Mutating a minibinder against a Flavobacteriales nuclear pore complex subunit

The target was a protein from Flavobacteriales annotated as a nuclear pore complex subunit, possibly just one domain of it. Its site was largely helical, with hydrophobic side chains lying between a basic patch and an acidic one.

Target sequence: MNVFQCKPTEISPLVHLNPENGELTIEGNAIPDDAEEFFTPILEWLDEYIKNTTVKTTLNLKLHYFNVSSSKRILFIFYKLNELVKKNRSVVVKWHYVEGEDEMFEVGQDFAFMVNIPFHFIEYNPYVSVSA

Starting binder, 85 residues: MRVKVEFEVEKDGKTYEDMLLFRSRKGGEYNYVAISKNDVLDDDILEKLADILSRDLSDEELVEKIREFLESRGIKMKGEAVIER

Structure prediction before any mutation:
């Protein structure tokens, strides 16, 4: 099956889903005008991925902003990945949040409370990523 | 602010007990989390809750409006909405 990709926009995130190594990334702003339209292809890709994958799955979530309709679909993504956990496959969510943005950290904790997938919380500073 | 609502709803003949967590910035323009364990709340319900929570209202008014709205949609709250600021 193929890599799934979307370029980022001001209202929709970068998406890069690599089935060969199980590295799944959603990064940026998730406030599309139609969350169902935006996320449905991702959820359909995941349905196929779950049937075929044998590798460890890592979901990297690095969201700056998202709305309620997108948060619902993010939860659907978690439920699909929970099917891998039920099959005794290794799955982890890496929830990235900007240093000092306590609300995004707390959002990740709320999601982690609601689902049965291990979360790793990754603090970052966007201005340090280019240090020599 | 963080808003927690515990509720019960019937969907397709089955009763679900669930919890909805919302986060909203007072006076701010965004609500960006609606988390529940089950897919039992439609986008319309979630968007209208986000609209209610975006209003510059007292906690007492928000709790009342949340209750009125959810009851109008057949969703049985288990207690009152809990608001943390």
């Amino acid at each position: 099956m193929n890599v799934f990709q979307c370029k980022p926009t001001e209202i929709s995130p970068l998406v890069h889903l690599n089935p060969e190594n199980g590295e799944l990334t959603i990064e940026g702003n998730a406030i599309p005008d139609d969350a169902e339209e935006f996320f449905t292809p991702i959820l359909e890709w995941l349905d196929e991925y779950i049937k075929n994958t044998t590798v460890k799955t890592t979901l990297n979530l690095k969201l700056h902003y998202f709305n309620v309709s997108s948060s619902k679909r993010i939860l659907f993504i978690f439920y699909k990945l929970n099917e891998l956990v039920k099959k005794n496959r290794s799955v982890v969510v890496k929830w990235h949040y900007v240093e000092g943005e306590d609300e995004m950290f707390e959002v990740g904790q709320d999601f982690a409370f609601m689902v049965n997938i291990p979360f790793h919380f990754i603090e970052y500073n966007p201005y340090v990523s280019v240090s020599a | 602010m963080r808003v927690k609502v515990e509720f019960e709803v019937e969907k397709d003949g089955k009763t679900y007990e669930d919890m909805l967590l919302f986060r909203s910035r007072k006076g701010g323009e965004y609500n960006y989390v609606a988390i529940s364990k089950n897919d039992v709340l439609d986008d319309d319900i979630l968007e209208k809750l986000a609209d209610i929570l975006s209003r510059d209202l007292s906690d007492e008014e928000l709790v009342e409006k949340i209750r009125e709205f959810l009851e109008s949609r057949g969703i049985k709250m288990k207690g009152e909405a809990v608001i943390e600021r």

All structures were computed, and so was every verdict on whether binding rose, fell or held; nothing was measured. At the start, the binder's second strand faced the target's acidic Glu103, Glu106 and Asp110, its third strand lay against hydrophobic residues, and the following loop and first helix met the target's Lys72 and Arg73. Each design mutated the baseline, meaning the best binder up to that point.

The first design changed Glu29 to Lys and Asp43 to Phe, and in the modelled complex it bound far less favorably than the baseline. Asp43, in the first helix, had formed salt bridges with the target's Lys72 and Arg73. Phe rested against the target's Val68 and Ser69 instead, but could not pair with those charges. Position 29 hardly met the target either way, so the lost salt bridges seemed the likelier cause.

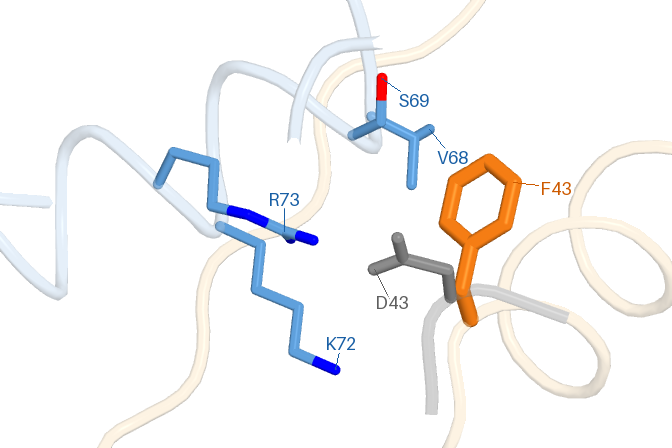
Asp43 to Phe beside the target's Val68, Ser69, Lys72 and Arg73, with the old side chain gray, the new one orange and target residues blue. In every panel, a dashed line is a polar contact in that particular model; the text follows the consensus of the predictions, so the two can differ.

Leu21 to Val with Leu41 to Phe likely tied with the baseline, which was retained. On the second strand, Val21 still lay against the target's Asp110. Loop residue 41 kept its hydrogen bond to the target's Lys72, a bond made through the backbone and so available to either side chain.

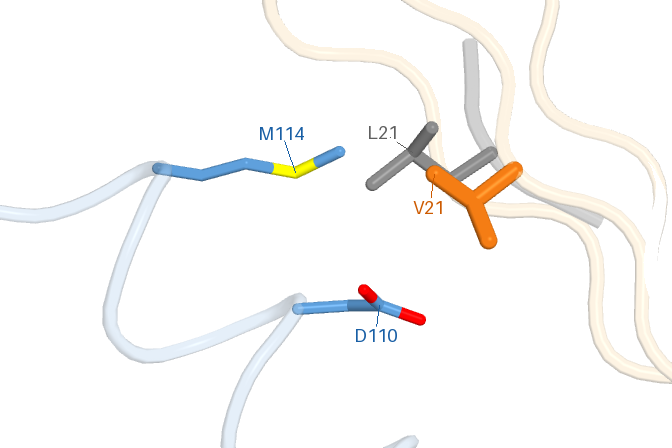
Leu21 to Val, with the target's Asp110 and Met114.

The variant carrying Tyr32 to Ala and Ser36 to Ile was predicted to bind about as tightly as the baseline and was set aside. Ala32, on the third strand, gave up the ring's packing against the target's Phe66 and Val107, while Ile36 in the loop gained contact with the target's Lys72. Either these effects cancelled or the tyrosine had contributed little.

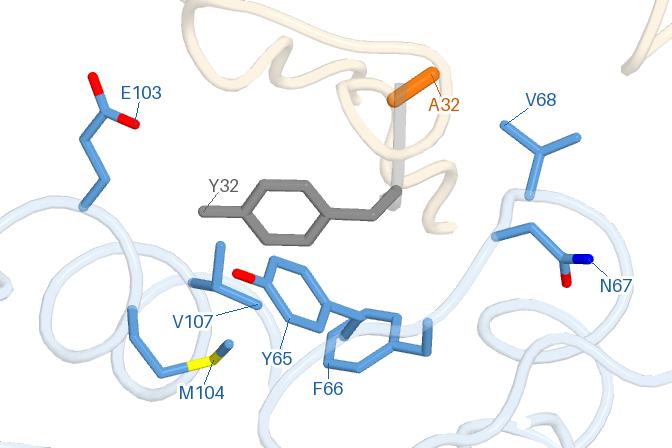
Tyr32 to Ala, with target residues including Phe66, Asn67, Val68 and Val107.

Arg2 to Tyr with Tyr32 to Leu was judged better in computed binding and became the baseline. On the first strand, Tyr2 replaced a salt bridge to the target's Asp110 with a hydrogen bond and packing. The binder shifted, and Leu32 settled against the target's Val68 and Lys72 rather than Phe66 and Val107. A compact, branched side chain may have suited that helical surface, although neither mutation was tested alone.

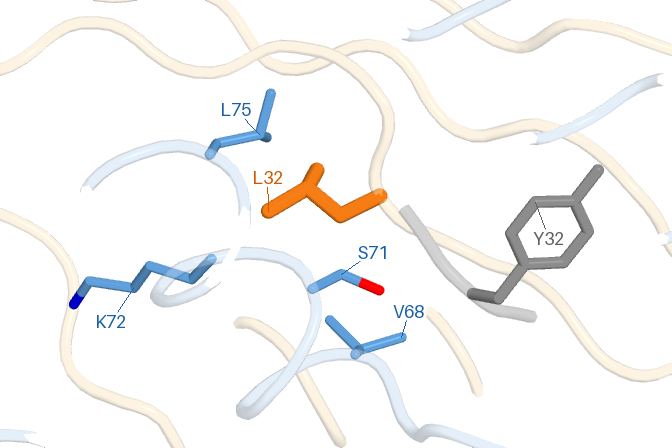
Tyr32 to Leu near the target's Val68, Ser71, Lys72 and Leu75, with the old binder laid onto the new pose.

Phe22 to Val with Tyr30 to Met sharply reduced predicted binding and was dropped. Phe22, on the second strand, had reached the target's Val68, whereas the shorter Val made no lasting contact. Position 30 was marginal before and after. The binder also moved, separating its Tyr2 from the target's Asp110, so the ring at position 22 may have helped hold the pose.

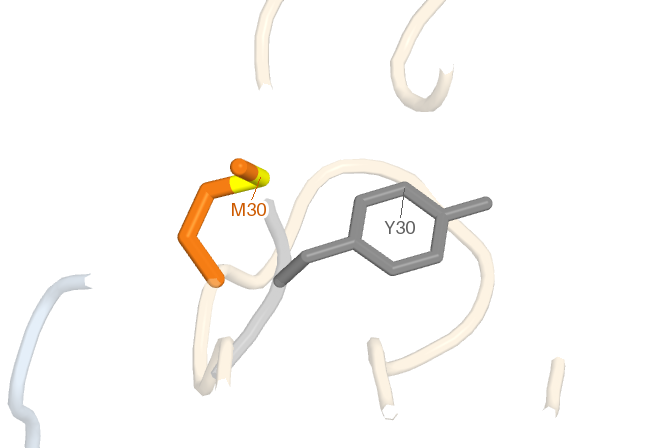
Tyr30 to Met, with the old binder laid onto the new pose and no target residue close enough to draw.

Met19 to Phe with Ala34 to Gly gave a likely better binder, and both mutations were carried forward. Met19, on the second strand, had lacked a steady partner, but Phe19 lay against the target's Met114, which Ala34 had touched before it became Gly. Aromatic rings pack well against methionine, and removing the methyl group may have made room. The improvement came even though the binder's Tyr2 lost contact with the target's Asp110.

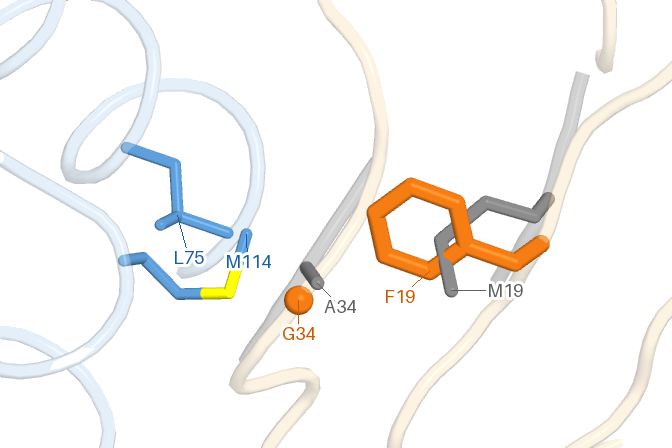
Ala34 to Gly and Met19 to Phe, with the target's Leu75 and Met114.

With Leu21 to Ile and Ser36 to Asn, the modelled complex was about as favorable as the baseline, which stayed. Residue 21 only grazed the target's Met114, and residue 36 only grazed the target's Phe76 and Tyr79, both before and after. Conservative swaps at the rim apparently had little to change.

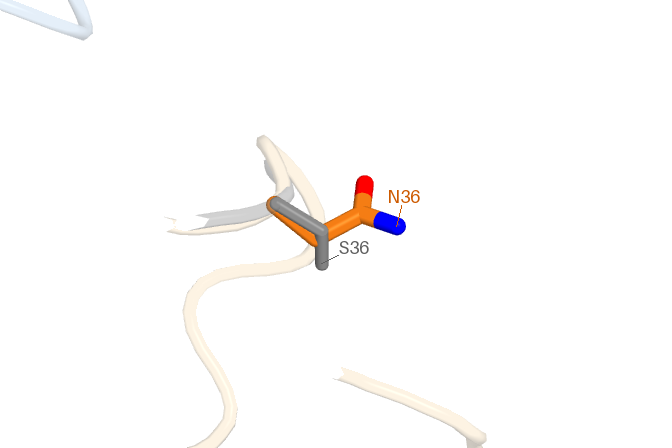
Ser36 to Asn, with no target residue close enough to draw.

Arg23 to Asp with Ser24 to Asn likely drew level with the baseline and was not adopted. Arg23, on the second strand, had formed salt bridges with the target's Glu106 and Asp110; Asp put a negative charge beside Asp110 instead. Residue 24 went from faint contact to none that lasted. The binder's Tyr2 regained Asp110, which may have compensated, but these salt bridges looked less important than their chemistry suggested.

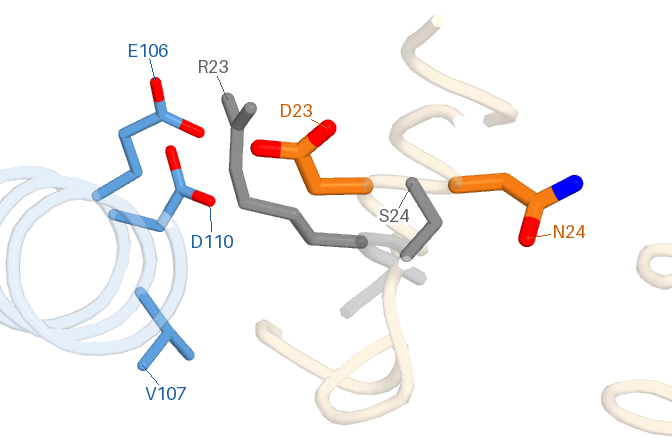
Arg23 to Asp and Ser24 to Asn, with the target's Glu106, Val107 and Asp110.

The variant with Asp18 to Asn and Leu46 to Ile was predicted to bind more tightly and took over as the baseline. In the first helix, Leu46 had only brushed the target's Val68 and Lys72, whereas Ile46 packed against Lys72, whose long hydrocarbon stem can accept a nonpolar neighbor. The binder's Tyr2 recovered its contact with the target's Asp110, and its Leu32 reached the target's Ser71. Residue 18 had no stable target contact, though an indirect contribution remained possible.

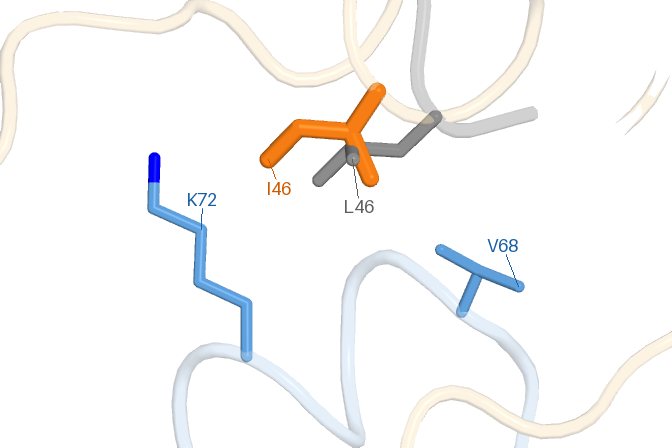
Leu46 to Ile, with the target's Val68 and Lys72.

Phe19 to Pro with Lys37 to Leu was judged far worse in computed binding and was discarded. Leu37 preserved the loop's packing on the target's Tyr79 and removed a positive charge near the target's Lys86, which looked harmless. Pro19, however, lost the contact with the target's Met114. Proline also lacks the backbone NH used in strand pairing, making it the more plausible culprit.

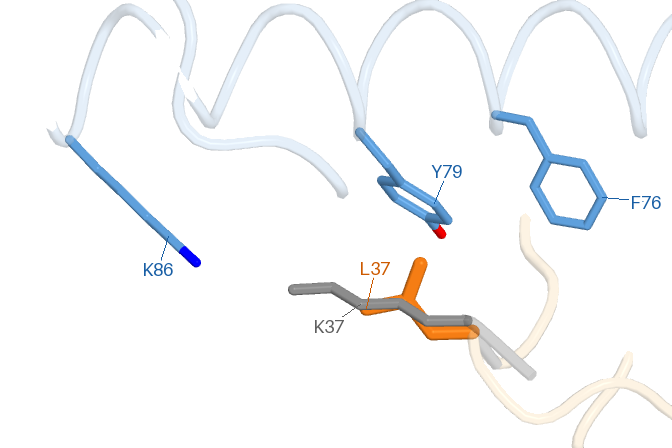
Lys37 to Leu, with the target's Phe76, Tyr79 and Lys86.

Asp43 to Leu with Ile52 to Asp greatly weakened predicted binding, leaving the baseline in place. No reliable bound arrangement emerged, so new contacts could not be read. Leu could not replace Asp43's salt bridges to the target's Lys72 and Arg73. Ile52 had no steady target contact, but a charge there might have disturbed the binder's own helix packing.

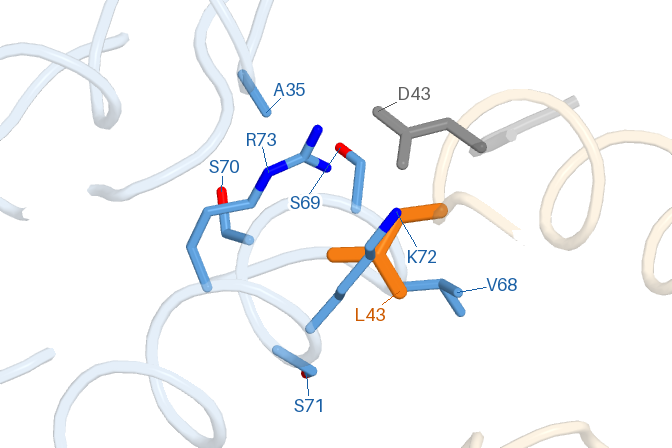
Asp43 to Leu, laid onto the earlier design's pose, with target residues including Ser69, Lys72 and Arg73.

Arg23 to Asn with Tyr30 to Leu was likely on par with the baseline and was not kept. Asn23 traded the salt bridges to the target's Glu106 and Asp110 for a hydrogen bond to Asp110, while residue 30 still only skimmed the target's Val68. Again, position 23 seemed not to need a positive charge, perhaps because exposed ion pairs gain little over contact with water.

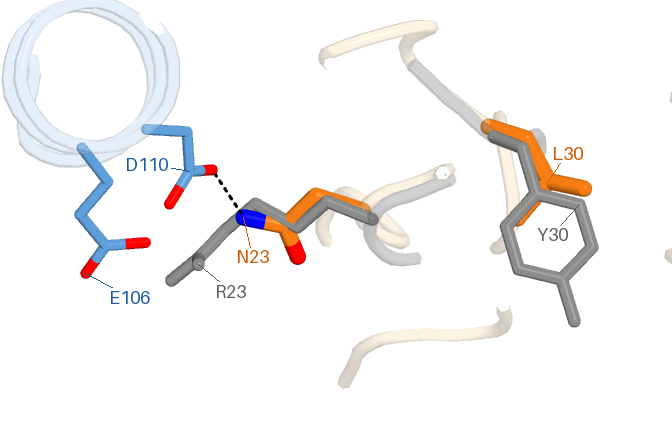
Arg23 to Asn and Tyr30 to Leu, with the target's Glu106 and Asp110.

When Tyr2 went to Ile and Leu32 went back to Tyr, modelled binding was far less favorable, and the baseline stood. Ile2 could not hydrogen bond through its side chain and scarcely reached the target's Asp110. Leu32 had nestled among the target's Val68, Ser71, Lys72 and Leu75, but Tyr32 found no stable contact, perhaps being too large for that spot. Both positions lost contacts, so the blame could not be divided.

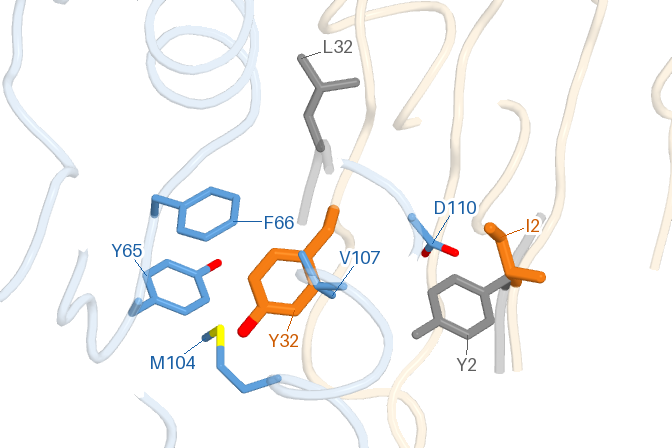
Leu32 to Tyr and Tyr2 to Ile, with the old binder laid onto the new pose and target residues including Phe66, Val107 and Asp110.

Asp39 to Phe with Asp43 to Glu likely lost to the baseline by a wide margin and was rejected. Loop residue Asp39 had paired with the target's Lys72 and lain against its Phe76; Phe39 barely met that ring. The longer Glu43 kept the salt bridge to the target's Arg73, but lost Lys72 and approached the target's negative Glu36. The backbone hydrogen bond from the binder's Leu41 to Lys72 also vanished, suggesting that the grip around this lysine had come undone.

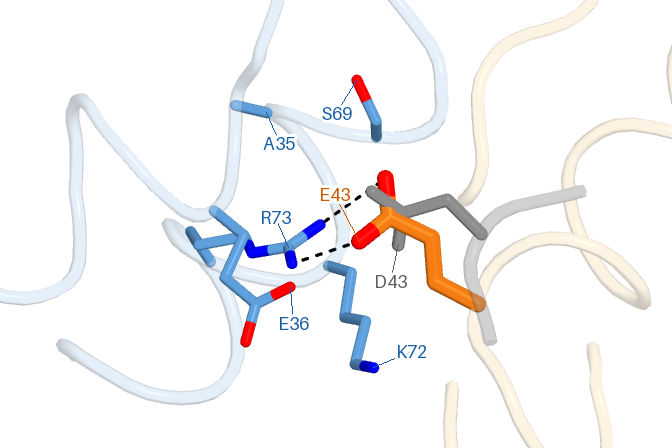
Asp43 to Glu, with the target's Ala35, Glu36, Ser69, Lys72 and Arg73.

The variant with Leu41 to Phe and Ser58 to Thr was predicted to bind far less tightly and was also set aside. It could not be placed on the target with confidence. Leu41 had made its backbone hydrogen bond to the target's Lys72, and loop residue Ser58 had no regular partner there. Since Phe41 had been tolerated in an earlier background, the contacts did not explain this result.

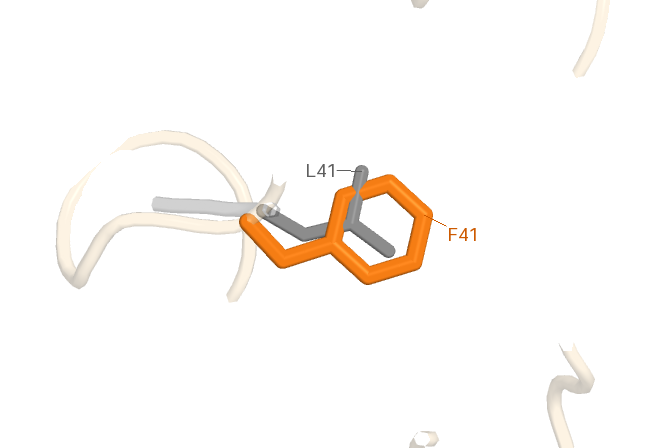
Leu41 to Phe, laid onto the earlier design's pose, with no target residue close enough to draw.

Lys37 to Val with Asp43 to Leu was judged far worse in computed binding, so the baseline was unchanged. No trustworthy pose was found. Lys37 had rested on the target's Tyr79, and Asp43 had paired with the target's Lys72 and Arg73. Every design that replaced Asp43 had fared badly, which pointed to that residue, although each also carried a second mutation.

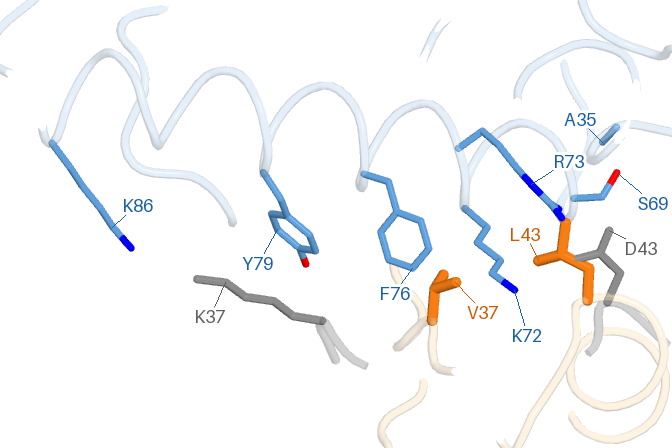
Asp43 to Leu and Lys37 to Val, laid onto the earlier design's pose, with target residues including Lys72, Arg73, Tyr79 and Lys86.

The best design overall combined Arg2 to Tyr, Asp18 to Asn, Met19 to Phe, Tyr32 to Leu, Ala34 to Gly and Leu46 to Ile. Its predicted binding was far better than the starting binder's, and its interface was modelled with confidence.

Final binder: MYVKVEFEVEKDGKTYENFLLFRSRKGGEYNLVGISKNDVLDDDIIEKLADILSRDLSDEELVEKIREFLESRGIKMKGEAVIER

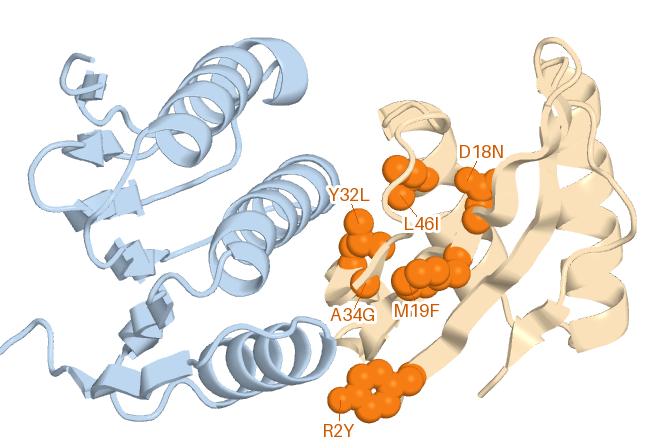
The final complex, with the target pale blue, the binder pale orange and side chains that differ from the start shown as orange spheres.

The predictions favored a binder that surrounded the target's Lys72, with short acidic side chains at binder positions 39 and 43, a backbone hydrogen bond from position 41, and Ile46 alongside. Asp43 also paired with the target's Arg73. They favored fitted hydrophobic packing nearby: the binder's Leu32 against the target's Val68 and Leu75, and its Phe19, accompanied by Gly34, against the target's Met114. At the acidic edge, the binder's Tyr2 offered the target's Asp110 a hydrogen bond and packing, while a positive charge at position 23 appeared optional.

Binder positions 21 and 36 tolerated the swaps tried. With the caveat that mutations came in pairs, the predictions argued against replacing Asp39 or Asp43, even with Glu at 43, and against proline at 19, a small residue at 22, or restoring Tyr32 while giving up Tyr2.